User: The target is Stage V sporulation protein S from Chloroflexota.

Target sequence: MDVIRVASQSDAHALAGAIAAAIRAHLQAEVQAVGPMAVNQASKAIIIAQDCLARDNLRIYCIPRFQQIEIDKEARTAIGFEVAFVEISDENRPNPNGSTP

Starting nanobody, numbered sequentially: QVQLQESGGGLVQAGGSLRLSCAASGNISNYLLRGWYRQAPGKEREFVAGILRLGTTMYADSVKGRFTISRDNAKNTVYLQMNSLKPEDTAVYYCAVLRRTYRSIREFDAYWGQGTQVTVSS

Here is the predicted structure of the unmutated complex.
Amino acid sequence: MDVIRVASQSDAHALAGAIAAAIRAHLQAEVQAVGPMAVNQASKAIIIAQDCLARDNLRIYCIPRFQQIEIDKEARTAIGFEVAFVEISDENRPNPNGSTP
Amino acid sequence: QVQLQESGGGLVQAGGSLRLSCAASGNISNYLLRGWYRQAPGKEREFVAGILRLGTTMYADSVKGRFTISRDNAKNTVYLQMNSLKPEDTAVYYCAVLRRTYRSIREFDAYWGQGTQVTVSS
Repeated sequence: MDVIRVASQSDAHALAGAIAAAIRAHLQAEVQAVGPMAVNQASKAIIIAQDCLARDNLRIYCIPRFQQIEIDKEARTAIGFEVAFVEISDENRPNPNGSTP
Repeated sequence: QVQLQESGGGLVQAGGSLRLSCAASGNISNYLLRGWYRQAPGKEREFVAGILRLGTTMYADSVKGRFTISRDNAKNTVYLQMNSLKPEDTAVYYCAVLRRTYRSIREFDAYWGQGTQVTVSS
């Protein structure tokens, strides 16, 4: 599974498509962004991907973490997003209070 | 602990159909995903289709519209109906059941069957 690398000028809608495709094909996704503008685009892409995947009864969530990476033999700090999902259904939609029958 | 047994593979002409079955030795209805992966010679194992615990189905783009996954919880069995088969569908097909670990939201414990050969000739 390849990491979805985000640049400052990346199109958030195209990224969202890639994230949704990864969730559908690989049951997970990893998104990596370096710098504040790329992190902004990654965040927007995850939000848009959630809208797409909700139609398939999936709700995504992510855990962000710092990653040390090497670009041109220099250490850089990236933000990585580990993206996973849970299943929802109209008949079994979670109660906001967390109660189950 | 769970044992998975695939059946239904074989040789079929392009455009034909096959139905794979995967019977489990115990109750698998609570696993996150029950599904099928495949591996062609010289390639990595890839996801084909899966059915989630509450019934949501998922398909690889290459098989969407041609393959249908279904289940019979009473028989602890998962099925893959493969229609409009193409030579590029030739692979060993593996049944799998997956559940999350507590260590990572992306990590799964997986149990695999032995595999069944599907060969699609032109």

Reply: All structures and binding outcomes here are computational predictions, and none has been measured.

User: The first step is L32->F in the binder's CDR1, where the leucine makes no consistent contact with the target. What happens?

Reply: Predicted binding is much stronger, and this design becomes the template, the one that further substitutions build on. F32 packs against target F85, probably because the larger ring spans a gap that leucine leaves open. Contacts shift elsewhere too: binder F47 moves from target A25 to L27, M58 from target R24 to F85, and T56 picks up target N57.

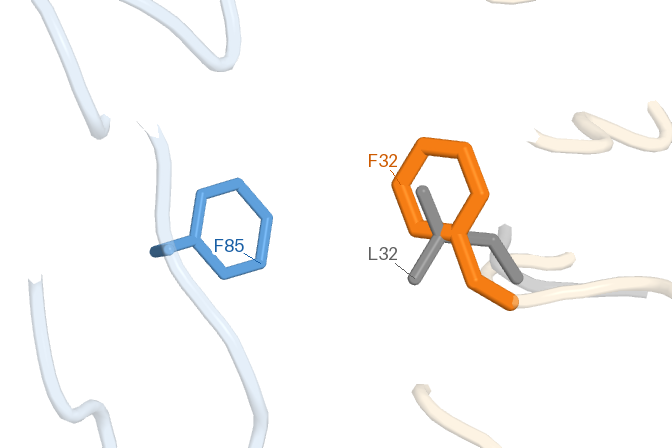
L32->F beside target F85, with the old side chain gray, the new one orange and target residues blue. Here and below, any dashes link polar atoms that lie close in one sampled model; the text goes by what most predictions agree on, which may be fewer bonds.

User: Next come T56->I in CDR2 and I105->L in CDR3. T56 touches target N57 and hydrogen-bonds to E87, while I105 lies against target Y61, C62, I63, E82 and A84.

Reply: The modelled interface deteriorates sharply, so the template stays. I56 keeps its packing and backbone hydrogen bond but has no hydroxyl to offer E87. L105 retains only I63, and neighboring binder R106 gains a salt bridge to target E82. Either substitution could be responsible, since one removes a polar contact and the other loosens the packing.

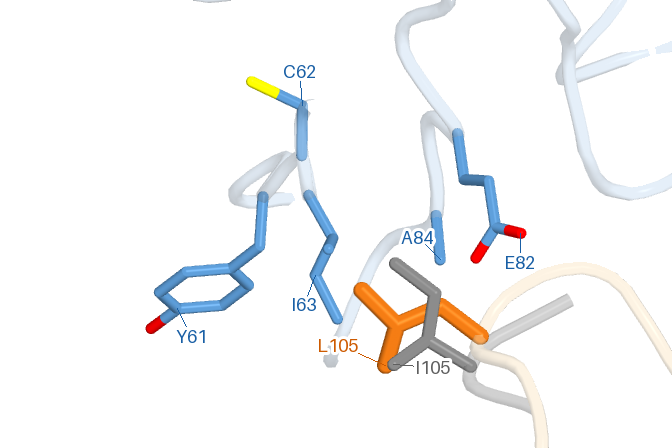
I105->L with target Y61, C62, I63, E82 and A84.

User: What about L54->R in CDR2? The leucine rests on target E87 and S89 and has a backbone hydrogen bond with E87.

Reply: This ranks better and is carried forward. R54 preserves those contacts and adds a salt bridge to target E91, while binder T56 gains a hydrogen bond to target N57. A positive side chain plausibly suits this acidic stretch better than leucine does.

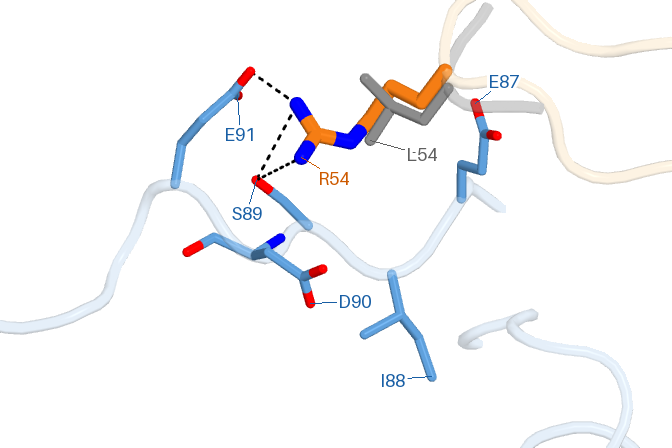
L54->R alongside target residues E87 through E91.

User: Now R100->K and R106->L, both in CDR3. R100 hydrogen-bonds to the backbone of target F85. R106 touches target Q28 and E82 and forms a salt bridge with E30, close to target R65.

Reply: The pair is predicted to bind more tightly, and both substitutions enter the template. K100 keeps the bond to F85 and adds one to target Y61. L106 still packs on Q28 and E82, giving up the salt bridge but also the like charge near R65. The added bond or the reduced repulsion may explain the gain, but this step cannot separate them.

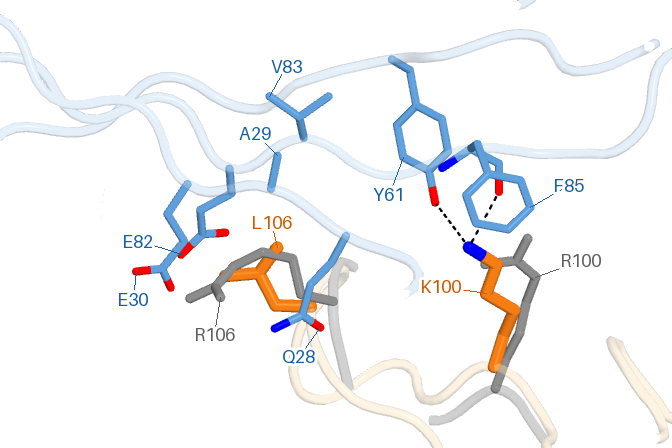
R100->K and R106->L with target Q28, E30, Y61, E82 and F85.

User: In CDR1, L33 sits against target L27. How does L33->I fare?

Reply: It ranks about level with the template, which keeps leucine. I33 also touches L27, and binder F32 picks up target V86. Either branched hydrophobic side chain seems to serve here.

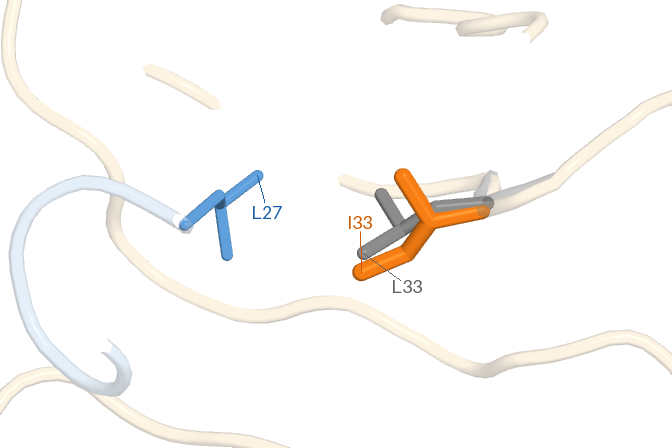
L33->I next to target L27.

User: M58 in CDR2 nestles among target I23, L27, L58 and F85. What does M58->Y do?

Reply: The variant scores far below the template and is dropped. It has no reliably predicted binding pose, so its contacts are unknown. Flexible methionine can conform to this hydrophobic patch, whereas a rigid ring with a polar tip may not fit.

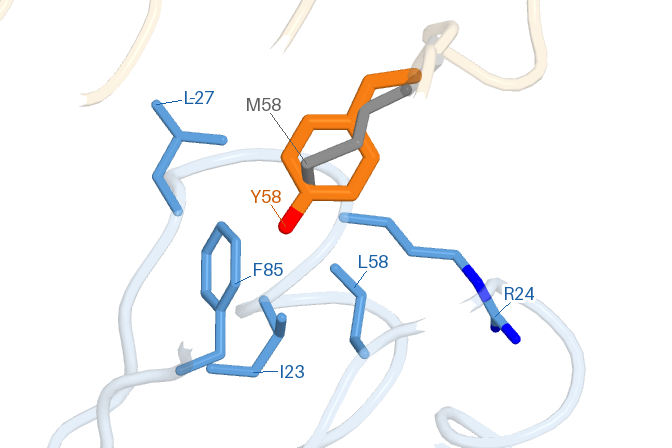
M58->Y with target I23, R24, L27, L58 and F85.

User: And T56->R? The binder's threonine packs against target N57 and E87 and now hydrogen-bonds to both.

Reply: Predicted binding is much weaker, so threonine stays. R56 reaches target D56, making a salt bridge and a hydrogen bond to its backbone, but of the old contacts only the backbone bond with E87 survives. Binder M58 also loses target L58, and F108 loses target L27. The new charge pair apparently cannot replace a short hydroxyl side chain fitted between N57 and E87.

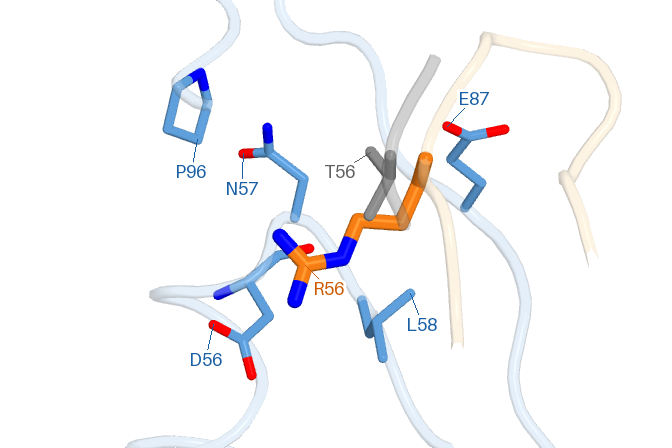
T56->R among target D56, N57, L58, E87 and P96.

User: The next step combines F32->L with T101->S in CDR3. F32 packs on target F85, and T101 has no lasting target contact.

Reply: The combination ranks far worse and is set aside. L32 still touches F85, and S101 remains out of contact. Losing the ring is the likelier cause, because the first step tests that exchange alone in the opposite direction, though an effect of serine cannot be excluded.

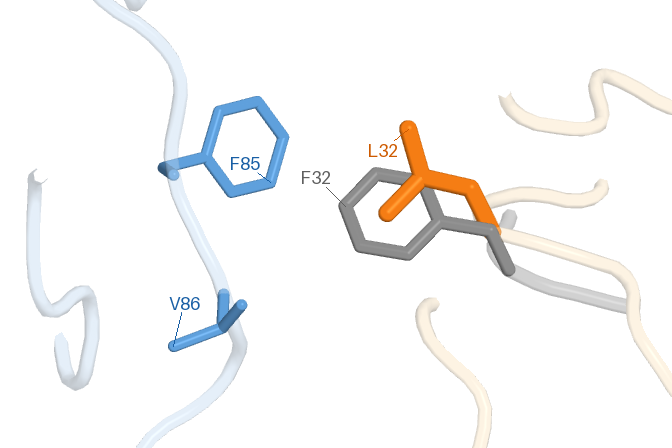
F32->L near target F85 and V86.

User: Y102 in CDR3 makes no regular contact with the target. What comes of Y102->P?

Reply: The modelled interface is essentially unchanged, and the template keeps tyrosine. P102 makes no regular contact either. The loop seems to accept even proline's backbone restriction at this position away from the interface.

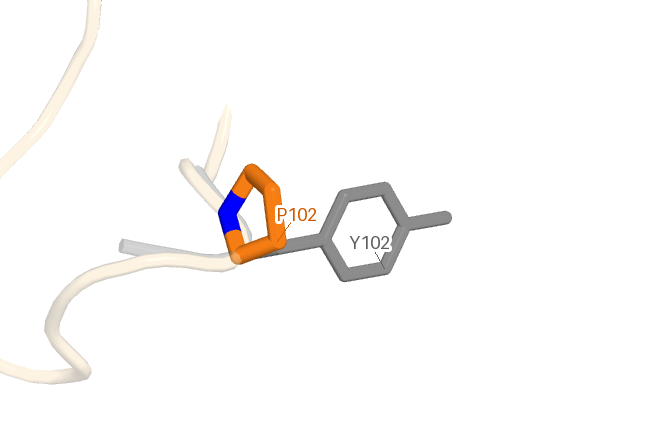
Y102->P, with no target residue near enough to be drawn.

User: L98 in CDR3 only grazes target L27. How about L98->M?

Reply: The design is predicted to bind more weakly and is not kept. M98 has no persistent target contact. Losing so light a touch hardly explains the result, so leucine may also help position the surrounding binder residues.

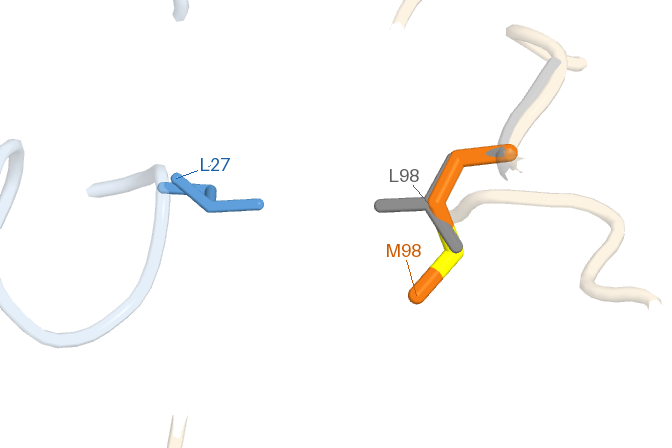
L98->M near target L27.

User: What if the same leucine, with its light contact on target L27, is shortened by L98->A?

Reply: This scores far below the template, which is retained. The prediction settles on no dependable pose. Alanine might leave a cavity at the base of CDR3, which would fit a supporting role for leucine.

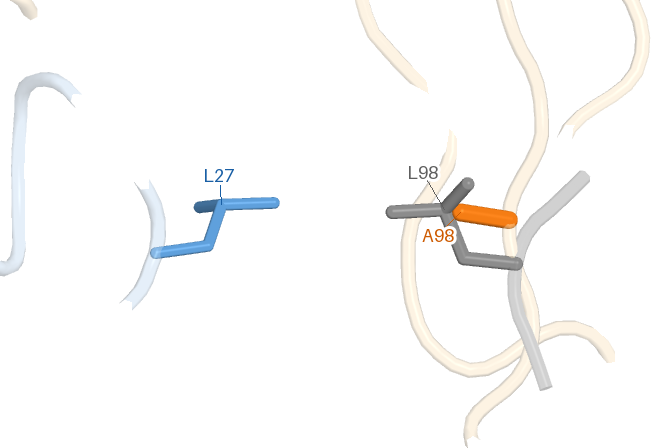
L98->A with target L27.

User: L52 in CDR2 lies against target F85 and E87. What follows from L52->P?

Reply: It ranks much worse and is discarded, with no trustworthy pose to inspect. Proline removes leucine's reach toward F85 and constrains the backbone. That could also disturb binder residues 53 to 56, which all have backbone hydrogen bonds with target E87.

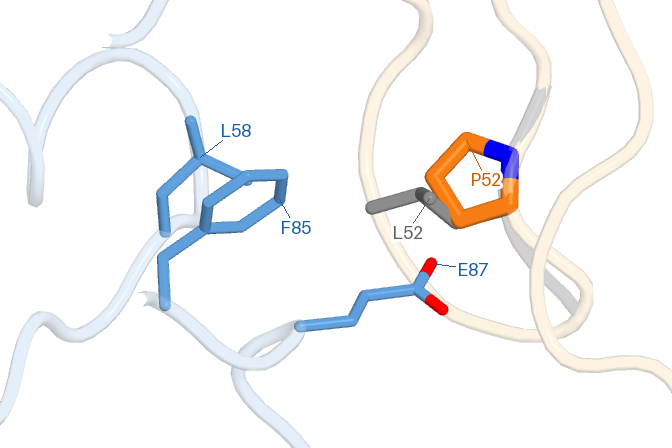
L52->P laid onto the template's pose, with target L58, F85 and E87.

User: Back in CDR1, F32 contacts target F85. What does F32->S give?

Reply: The modelled interface deteriorates greatly, and phenylalanine stays. S32 no longer holds any contact with the target. Together with the leucine results, this suggests that the position needs a large, preferably aromatic side chain against F85.

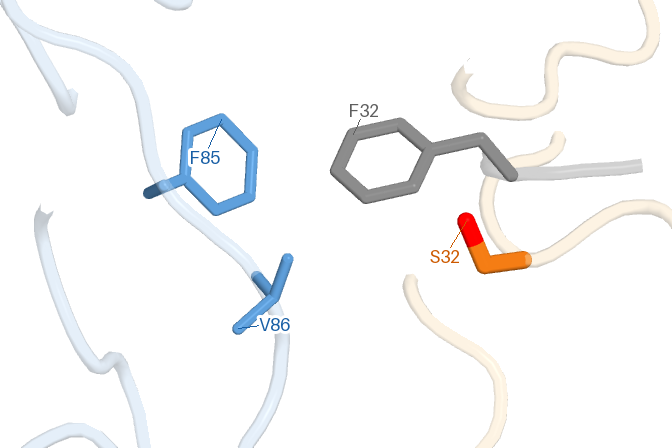
F32->S beside target F85 and V86.

User: Now take L98->G with L106->F. Binder L98 brushes target L27, and L106 packs on target Q28 and E82.

Reply: Predicted binding is far weaker, so neither is adopted. F106 keeps both contacts, but G98 has none, and binder F108 loses target L27. Glycine is the stronger suspect, since shortening position 98 to alanine is very costly alone. The effect of F106 by itself remains unknown.

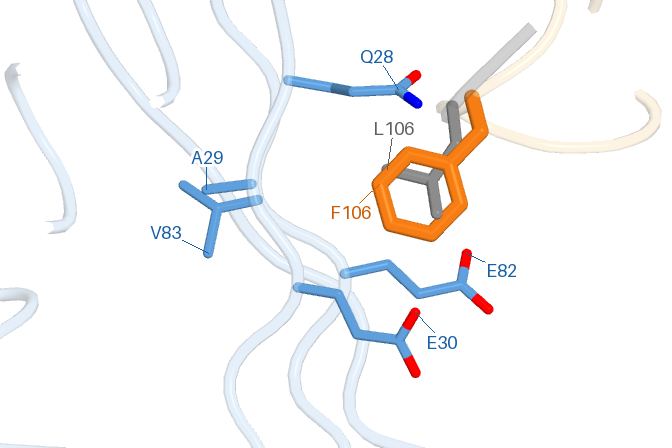
L106->F with target Q28, A29, E30, E82 and V83.

User: How does L98->I compare, again replacing the leucine at the edge of target L27?

Reply: It ranks worse, leaving the template as it is. I98 does not maintain a target contact. Isoleucine and methionine cost less than alanine, which suggests that both bulk and leucine's particular shape matter, though the target contacts do not show why.

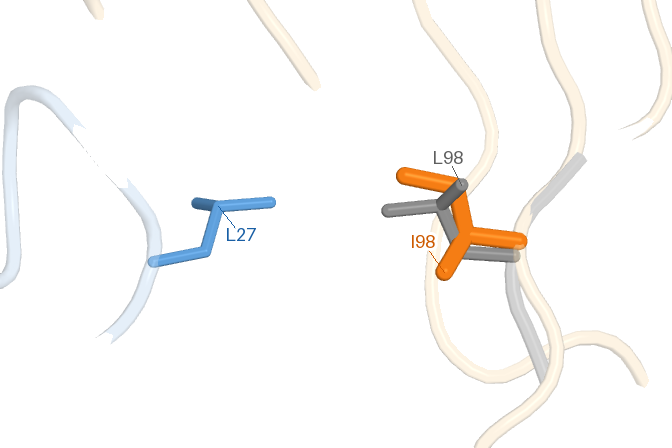
L98->I close to target L27.

User: Binder L106 touches target Q28 and E82. What about L106->N alone?

Reply: Predicted binding is about the same, and leucine remains. N106 keeps Q28 and lets go of E82. This position, surrounded by polar target residues, evidently need not be hydrophobic.

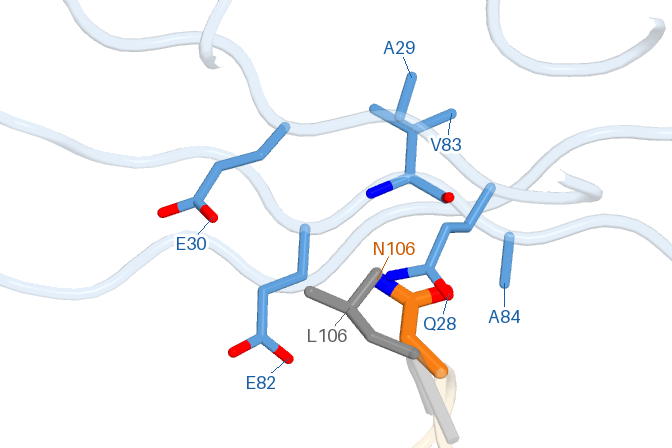
L106->N with target Q28, E30, E82 and A84.

User: Its neighbor I105 covers target Y61, I63, E82 and A84. What happens with I105->R?

Reply: The variant scores below the template and is not taken up. R105 touches only I63 and forms no salt bridge with E82. Leucine shows the same narrowing of contacts in the earlier paired step, so isoleucine's branching near the backbone probably fits this largely hydrophobic strand surface especially well.

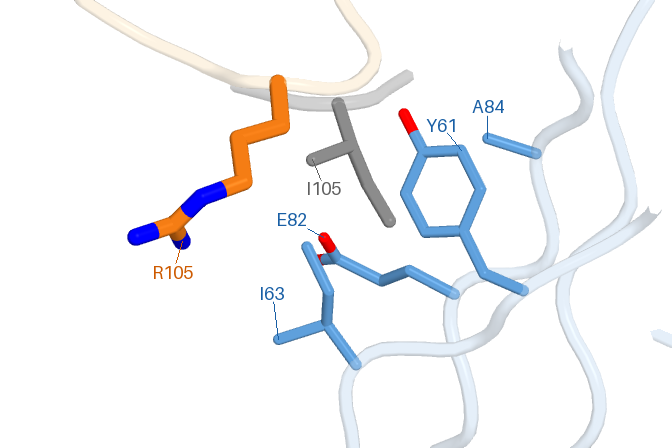
I105->R against target Y61, I63, E82 and A84.

User: What does L52->Q do, replacing the binder leucine that packs on target F85 and E87?

Reply: It ranks far worse, and the template stands. As with proline, no convincing pose emerges. Glutamine leaves the backbone unrestricted, so the shared problem is probably the loss of leucine's hydrophobic fit against F85.

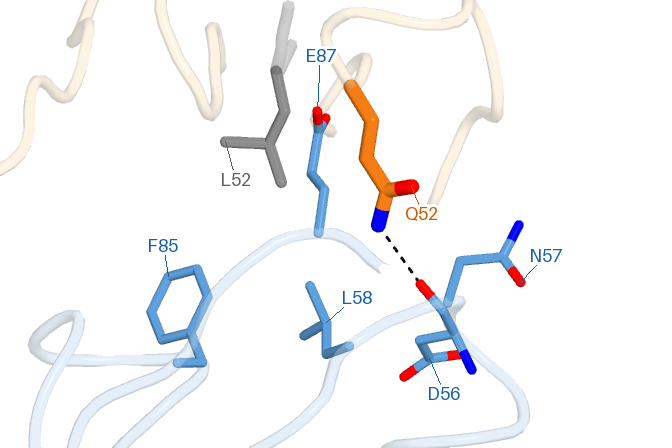
L52->Q with target D56, N57, L58, F85 and E87.

User: Which design is best overall, and what does this target want from a binder?

Reply: The best carries L32->F, L54->R, R100->K and R106->L. It ranks far better than the starting nanobody, and its interface is predicted with confidence.

Final sequence: QVQLQESGGGLVQAGGSLRLSCAASGNISNYFLRGWYRQAPGKEREFVAGILRRGTTMYADSVKGRFTISRDNAKNTVYLQMNSLKPEDTAVYYCAVLRKTYRSILEFDAYWGQGTQVTVSS

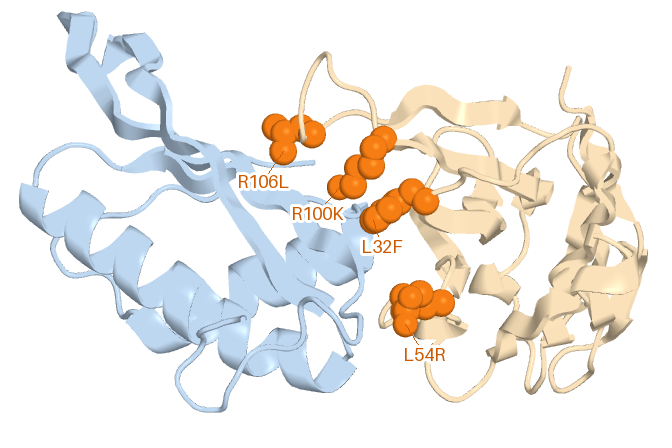
The final complex, with the target pale blue, the binder pale orange and the side chains that differ from the start as orange spheres.

The predictions favor well-fitted hydrophobic side chains around target F85 and L27. Binder F32 supplies an aromatic ring against F85, L52 packs on the same residue, and flexible M58 bridges F85 and L27. Binder L33, F47 and F108 also meet L27, while I105 covers the strand surface at target Y61, I63 and A84. Position 98 favors leucine despite its minimal contact, perhaps as internal support.

The polar anchor is target E87, engaged through backbone hydrogen bonds by binder residues 53 to 56, with the small hydroxyl side chain of T56 linking it to target N57. Arginine is favored at binder position 54 beside the acidic stretch, although its salt bridge to E91 is not a steady feature of the final model. K100, which bonds to target Y61 and F85, is favored in combination with L106.

There is latitude for isoleucine at binder position 33, proline at 102 and asparagine at 106. The predictions argue against shrinking F32 or L98, putting proline or glutamine at 52, and placing tyrosine at 58. They also disfavor arginine at 56 or 105, where it gives up close-fitting contacts even with an acidic target residue nearby.